User: The target is a zinc finger CGNR domain-containing protein from Micromonosporaceae, and the binder is a 73-residue minibinder.

Target: MADVPAPLEFVESFLNSVDVEGGRDDLRDLPTFRRWLSDHHRPAPADEADLDLARRLRTELRAETATHHGPPAQAESRDRDALDALAVRLPLAVRFTPDGAAVASPTGTGVPAVLGEVLAAVLLAAHDGSWRRMKICPADDCRWVYYDASRNSSRRWCSMRVCGNRNKTRSYRQRTAPA

Starting design: NKTFERHLRMAVRYFEENLPDMPKEEQEILQKAIDLMLKIKKEYPGEEGEKIIEEIQDKSDELVFNFLRRKAQ

The predicted pose of the binder on its target:
Amino acid sequence: MADVPAPLEFVESFLNSVDVEGGRDDLRDLPTFRRWLSDHHRPAPADEADLDLARRLRTELRAETATHHGPPAQAESRDRDALDALAVRLPLAVRFTPDGAAVASPTGTGVPAVLGEVLAAVLLAAHDGSWRRMKICPADDCRWVYYDASRNSSRRWCSMRVCGNRNKTRSYRQRTAPA
Amino acid sequence: NKTFERHLRMAVRYFEENLPDMPKEEQEILQKAIDLMLKIKKEYPGEEGEKIIEEIQDKSDELVFNFLRRKAQ
Repeated sequence: MADVPAPLEFVESFLNSVDVEGGRDDLRDLPTFRRWLSDHHRPAPADEADLDLARRLRTELRAETATHHGPPAQAESRDRDALDALAVRLPLAVRFTPDGAAVASPTGTGVPAVLGEVLAAVLLAAHDGSWRRMKICPADDCRWVYYDASRNSSRRWCSMRVCGNRNKTRSYRQRTAPA
Repeated sequence: NKTFERHLRMAVRYFEENLPDMPKEEQEILQKAIDLMLKIKKEYPGEEGEKIIEEIQDKSDELVFNFLRRKAQ
């Protein structure tokens, strides 16, 4: 059972298109990126500029999820000019669904539309507070993006069982190692 | 998605990192636990198999933790 709200499922997949622990990057080249798009039911033509745009957006959004640890007033001020510049290149428009809902939708086609879908989901999730629950694991050898479903948004690790325990036992090993 | 599979891979790698430092009897216990978790993952995919794997993982974590506590004393 996935903990991630349905609107954020594709966002999670996009942000986890890199796996630091496993040494994989689904955005490492065009053939792999096209396969990733197809595997996520968003086949699109893609060129080098599309790939570069996807990489940059992924980097900026992962950096945002790092700011989601701790209180919102934390002094971790980030320069967001690059993220804003990417957002300008991925414009959204309001669409009205047949049942009368208003949604933010991408305005382009191809890869820009797929990336616009990511931003639209982030915008929606920011409105109801769920975007701030998307967090990146602070373990340097992990960096997996996860959804913190805990009551107080206090979950630190992508898995306490894995990364929490690894961090705890590595602290023991470091304390017993020669200086 | 692939989150459980990734976490199991990480857990196994972590246990394997600790094996060489442990007493031989505990190494054998931990290795058998690793082998069992991987077998269950392959043969019983789904929530029930994952729950059993997590129970075995919790006991394996206790084994490693208790070893590290003894070593620190």

How does the binder sit?

Advisor: It uses helices 1 and 3. On helix 1, R6 and R9 pair with the target's acidic D19, R9 and R13 pair with E21, and H7, M10 and Y14 rest against a stretch of surface that includes target V162 and T169. Helix 3 follows the target's R161 to T176 segment, with E54 and D58 forming salt bridges to R161, and F65, L68 and A72 meeting Y172. Every structure here, and every gain, loss or tie, is a computational estimate, not a measurement.

User: With that design as the baseline, what does A to S at position 11 do?

Advisor: The calculation sees little difference. Both side chains only graze target V162 from helix 1, so the added hydroxyl brings nothing evident. A11 stays.

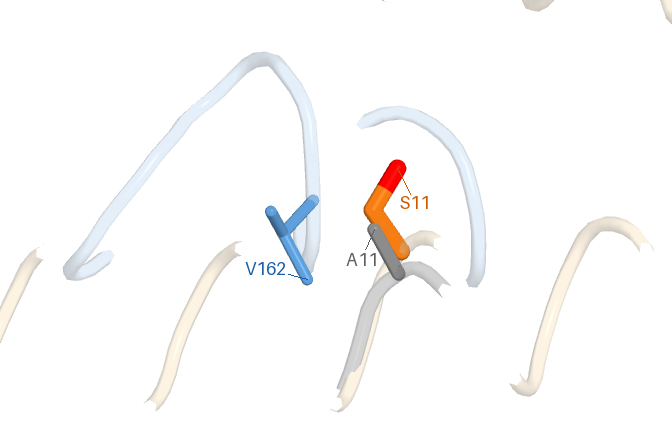
A to S at position 11 beside target V162, with the old side chain in gray, the new in orange and target residues in blue. Here and below, any dashes link polar atoms that lie close in one sampled model; the text follows the consensus of the predictions, so the two can differ.

User: What about R to Q at position 9?

Advisor: That variant is expected to be a weaker binder. R9 forms salt bridges with target D19 and E21, which neutral glutamine cannot do. The lost charge is a likely cause, though the variant's placement is too uncertain to describe its contacts.

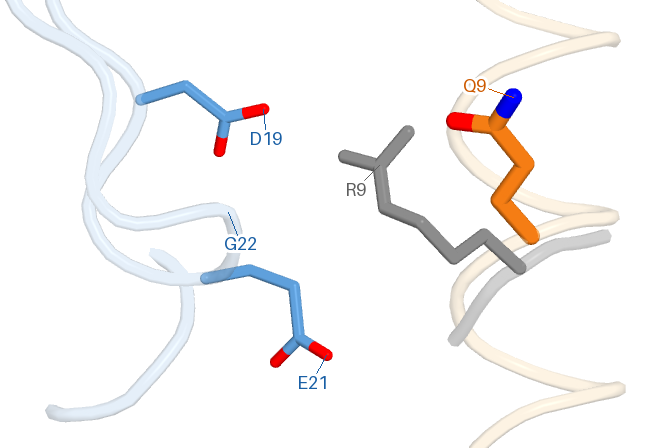
R to Q at position 9, with target D19, E21 and G22.

User: And L to A at position 68?

Advisor: The prediction hardly moves. L68 on helix 3 lies against target T169, Y172 and R173, while alanine reaches only R173. Leucine's extra contacts apparently add little, and the baseline is unchanged.

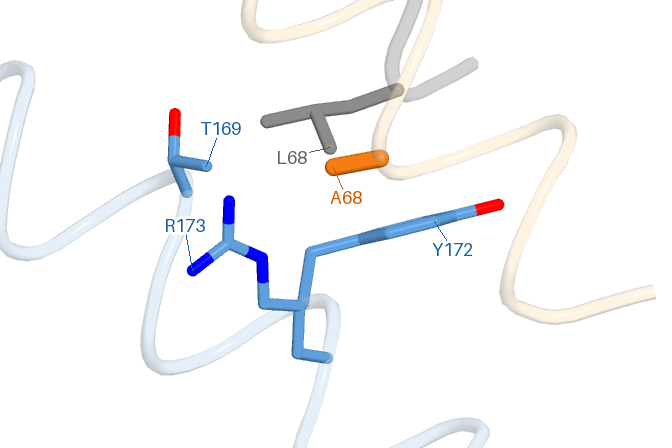
L to A at position 68, with target T169, Y172 and R173.

User: Suppose R to K at position 13 comes with F to W at position 65.

Advisor: The pair is favored by the calculation and becomes the baseline. K13 has no lasting target contact, giving up arginine's salt bridge to E21. W65 keeps phenylalanine's contacts with target K168 and Y172 and adds T169. The broader ring may cover this patch better, but neither replacement can be credited alone.

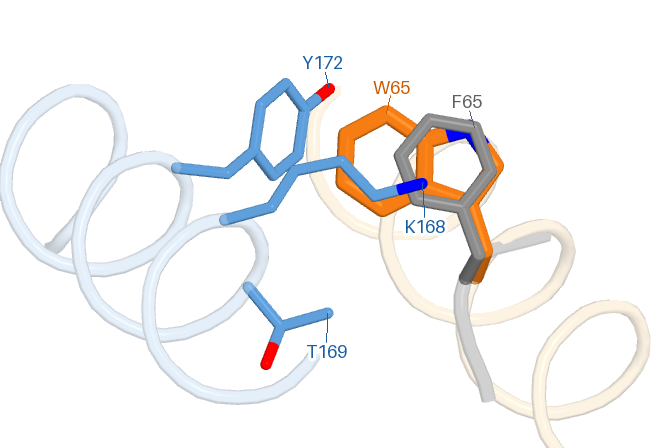
F to W at position 65, with target K168, T169 and Y172.

User: How does H to S at position 7 fare?

Advisor: Weaker binding is expected. The H7 ring nestles against target C158, S159 and V162, and serine may be too small to fill that space. This is tentative, since the variant has no reliable modelled position.

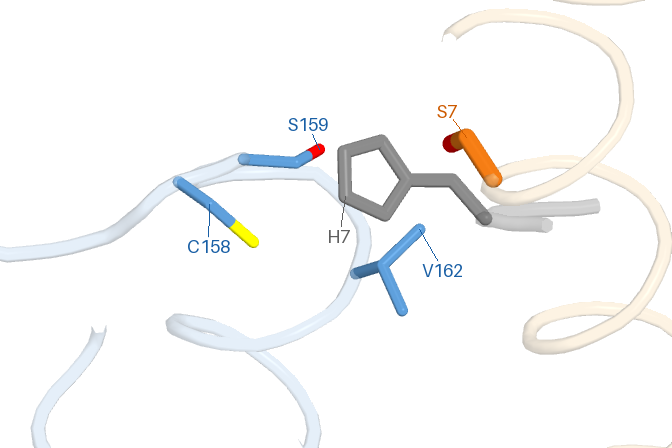
H to S at position 7, with target C158, S159 and V162.

User: What happens with A to V at position 72?

Advisor: It comes out about level, so A72 remains. At the end of helix 3, both residues touch target Y172 and T176, and valine's extra bulk finds no new partner.

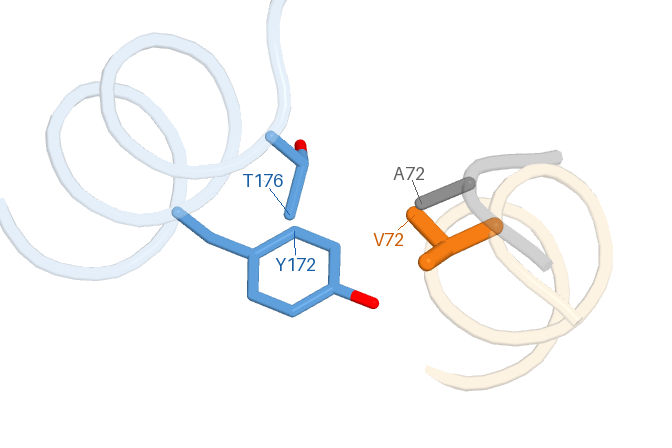
A to V at position 72, with target Y172 and T176.

User: And E to W at position 54?

Advisor: The calculation disfavors it. E54 lies along target R161 and pairs with its charge. Tryptophan still touches R161 and also reaches target M1, but that apparently fails to make up for the salt bridge.

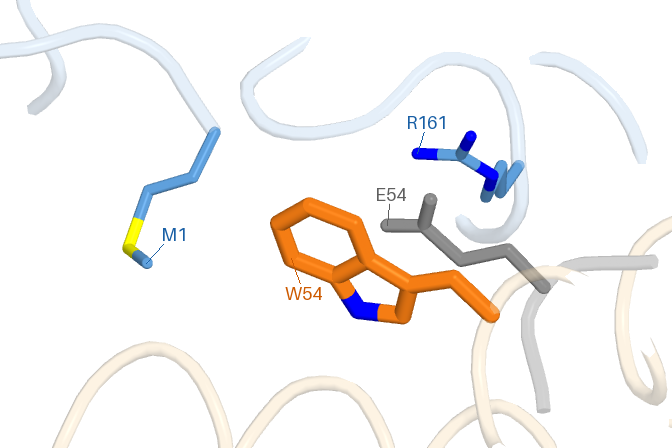
E to W at position 54, with target M1 and R161.

User: What does D to F at position 61 do?

Advisor: This variant is expected to be a stronger binder, and it is the new baseline. D61 touches and hydrogen-bonds to target N165. Phenylalanine gives up the bond but spreads across V162, N165 and R166, probably covering nonpolar surface that aspartate leaves exposed. Elsewhere, binder A11 replaces M10 against V162, D58 settles against target R161, and R69 meets target Y172.

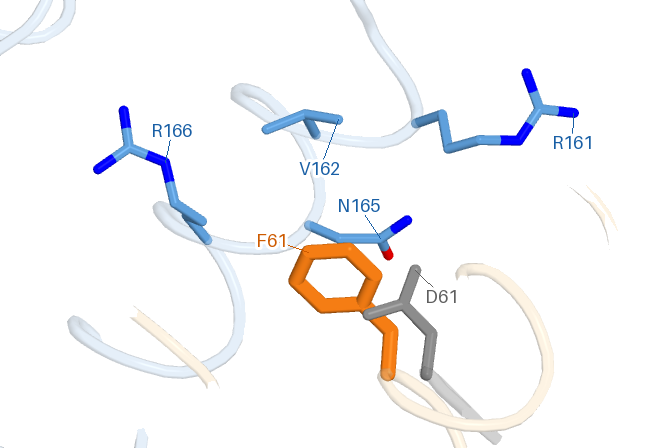
D to F at position 61, with target R161, V162, N165 and R166.

User: How about Y to D at position 14?

Advisor: It is neither favored nor disfavored, and Y14 stays. Tyrosine rests on target R166 and T169 and hydrogen-bonds to T169, while aspartate keeps only the R166 contact. A negative charge near that arginine might compensate, although no salt bridge appears.

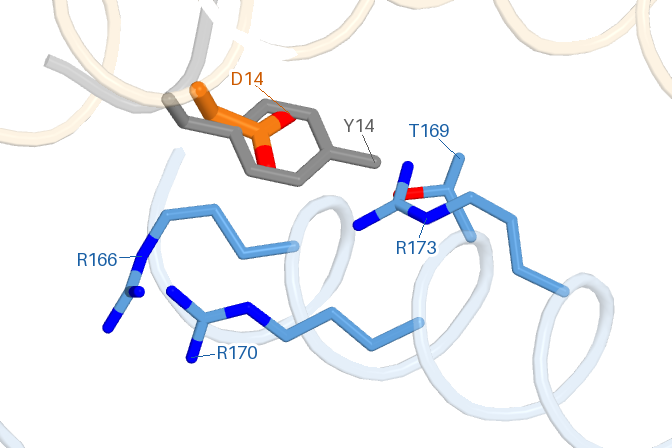
Y to D at position 14, with target R166, T169, R170 and R173.

User: And Y to W at position 14?

Advisor: A much weaker binder is expected. Tryptophan still meets R166 and T169 but loses the hydrogen bond. Aspartate loses it too without penalty, so excess bulk is the likelier problem. Binder R6 also comes against target C142, and K2 approaches the like-charged target R24.

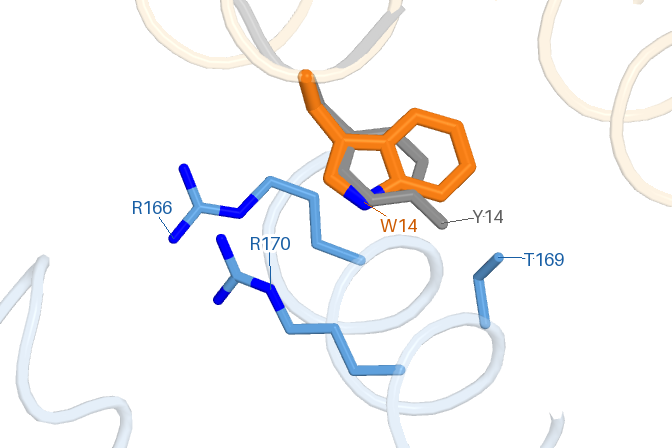
Y to W at position 14, with target R166, T169 and R170.

User: What about E to I at position 54?

Advisor: It is disfavored by the calculation. In this baseline, E54 holds target R161 through a salt bridge and a backbone hydrogen bond. Isoleucine merely touches R161, and binder Q57 loses its contact there. As with tryptophan, nonpolar contact seems a poor substitute for charge.

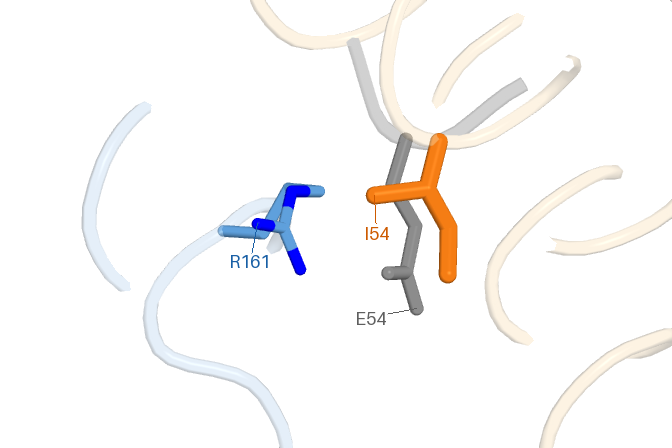
E to I at position 54, with target R161.

User: Now take F to D at position 4 with E to D at position 54.

Advisor: Together they leave predicted binding about the same, and neither is carried forward. Position 4 has no persistent target contact with either residue, and binder K2 moves near target R24. D54 preserves all of glutamate's interactions with R161, which suggests that acidity matters more than length there.

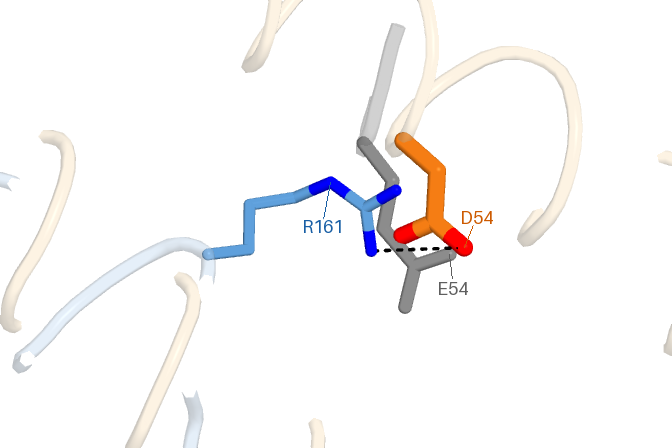
E to D at position 54, with target R161.

User: And T to E at position 3 with A to Y at position 11?

Advisor: The combination is expected to bind more weakly. T3 brushes target M1 and W144, and E3 just as lightly brushes W144 and Y146. A11 sits against target V162, whereas the larger Y11 only skims it, and binder Y14 loses its packing against T169. Tyrosine may crowd the interface, but the two effects cannot be separated.

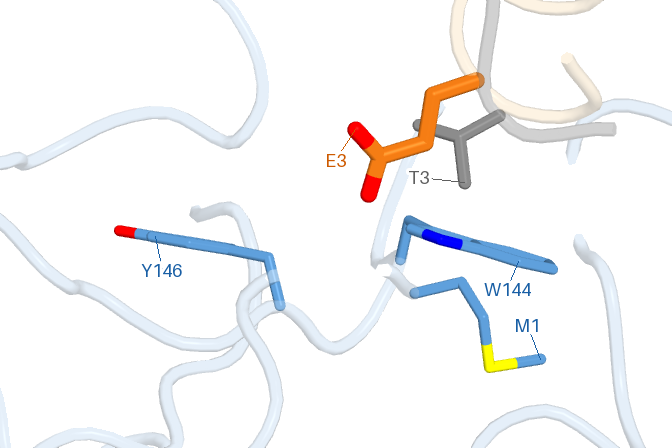
T to E at position 3, with target M1, W144 and Y146.

User: What does F to Y at position 61 do?

Advisor: The calculation strongly disfavors it. Tyrosine keeps target N165 but trades V162 and R166 for R161, while binder M10 displaces A11 at V162. The hydroxyl may be hard to accommodate where the plain ring sits, pushing the side chain off that surface.

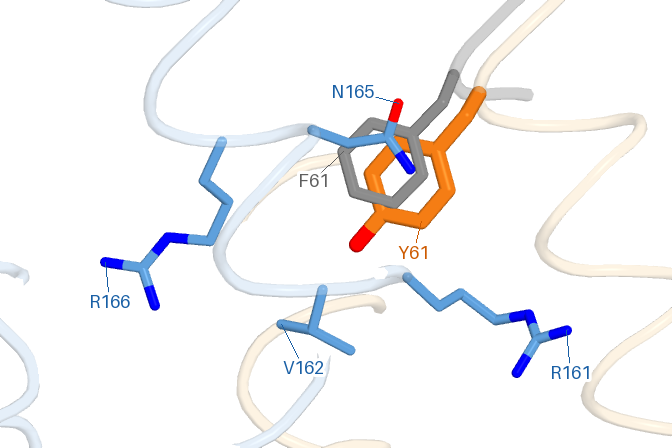
F to Y at position 61, with target R161, V162, N165 and R166.

User: What about F to D at position 61 with W to H at position 65?

Advisor: Expected binding is far weaker. D61 hydrogen-bonds to target N165 but abandons V162 and R166, and H65 keeps none of tryptophan's hold on K168, T169 and Y172. Binder A11, D58 and L68 also lose packing, while M10 regains V162 and K13 pairs with E21. The drop fits the earlier preference for F61 over aspartate, though the share due to H65 is unknown.

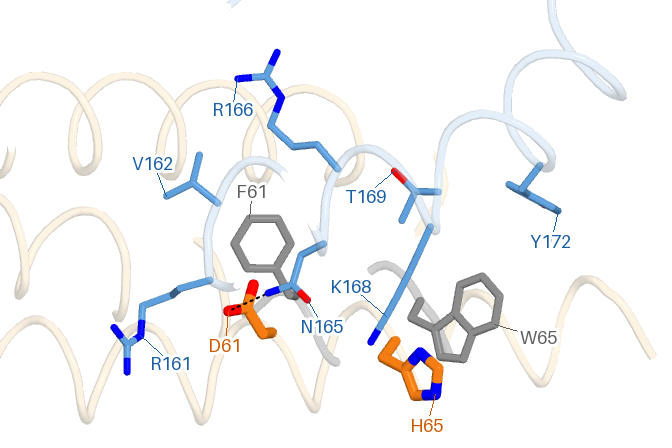
F to D at position 61 and W to H at position 65, with target R161, V162, N165, R166, K168, T169 and Y172.

User: How does L to Y at position 68 fare?

Advisor: The calculation favors it, making it the baseline. Tyrosine keeps target T169 and R173, lets go of Y172 and adds a hydrogen bond to R173, while binder F61 extends to R161. Since alanine roughly matches leucine here, the polar bond may matter more than bulk alone.

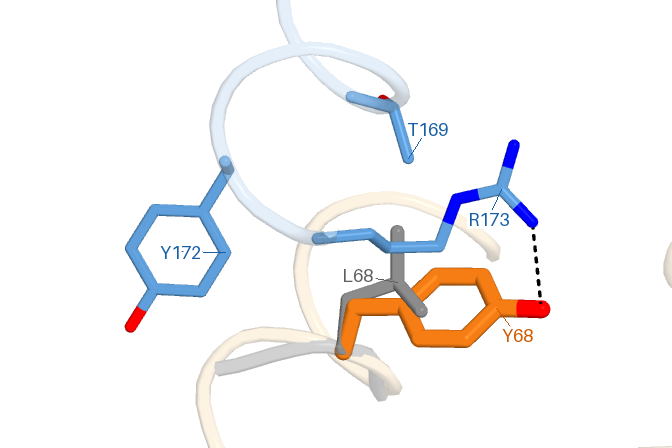
L to Y at position 68, with target T169, Y172 and R173.

User: And A to V at position 72 on this baseline?

Advisor: This time a weaker binder is expected. Valine touches target Y172 and T176 just as alanine does, but binder Y68 loses T169 and F61 loses R161. A branched side chain tolerated alongside L68 may disturb the fit one helical turn from Y68. A72 stays.

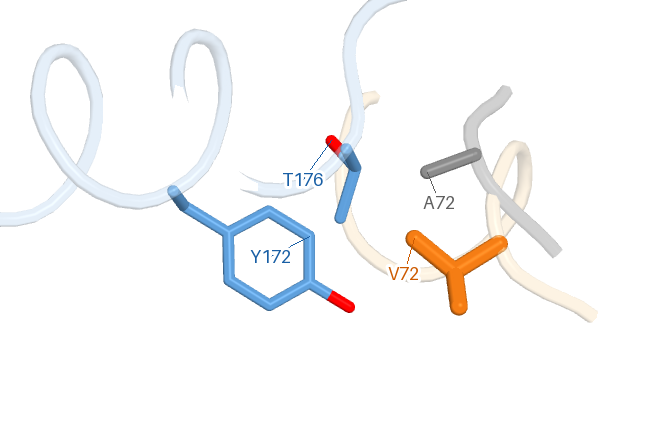
A to V at position 72, with target Y172 and T176.

User: Which design comes out best overall?

Advisor: The one carrying R to K at position 13, D to F at position 61, F to W at position 65 and L to Y at position 68. It is expected to be a far stronger binder than the start, and its interface is modelled with confidence.

Final design: NKTFERHLRMAVKYFEENLPDMPKEEQEILQKAIDLMLKIKKEYPGEEGEKIIEEIQDKSFELVWNFYRRKAQ

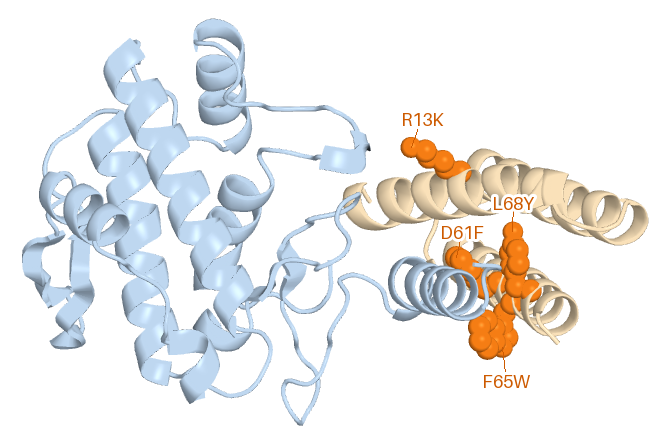
The whole final complex, with the target in pale blue, the binder in pale orange and the side chains that differ from the start as orange spheres.

User: So what does this target want from a binder?

Advisor: The predictions favor matched charges alongside a row of aromatic rings. On helix 1, they favor R9 facing target D19 and E21, and H7 against C158 and S159. R6 and M10 also contribute contacts, though neither is varied. On helix 3, they favor an acid at position 54 for target R161, phenylalanine at 61 over V162, N165 and R166, and tyrosine at 68 bonding to R173. W65 covers K168, T169 and Y172, but its benefit is seen only together with K13.

The replacements to avoid, by these predictions, are glutamine at 9, serine at 7, nonpolar residues at 54, tyrosine or aspartate at 61, and tryptophan at 14. Small residues look safest at 72 once Y68 is present and, less certainly, at 11.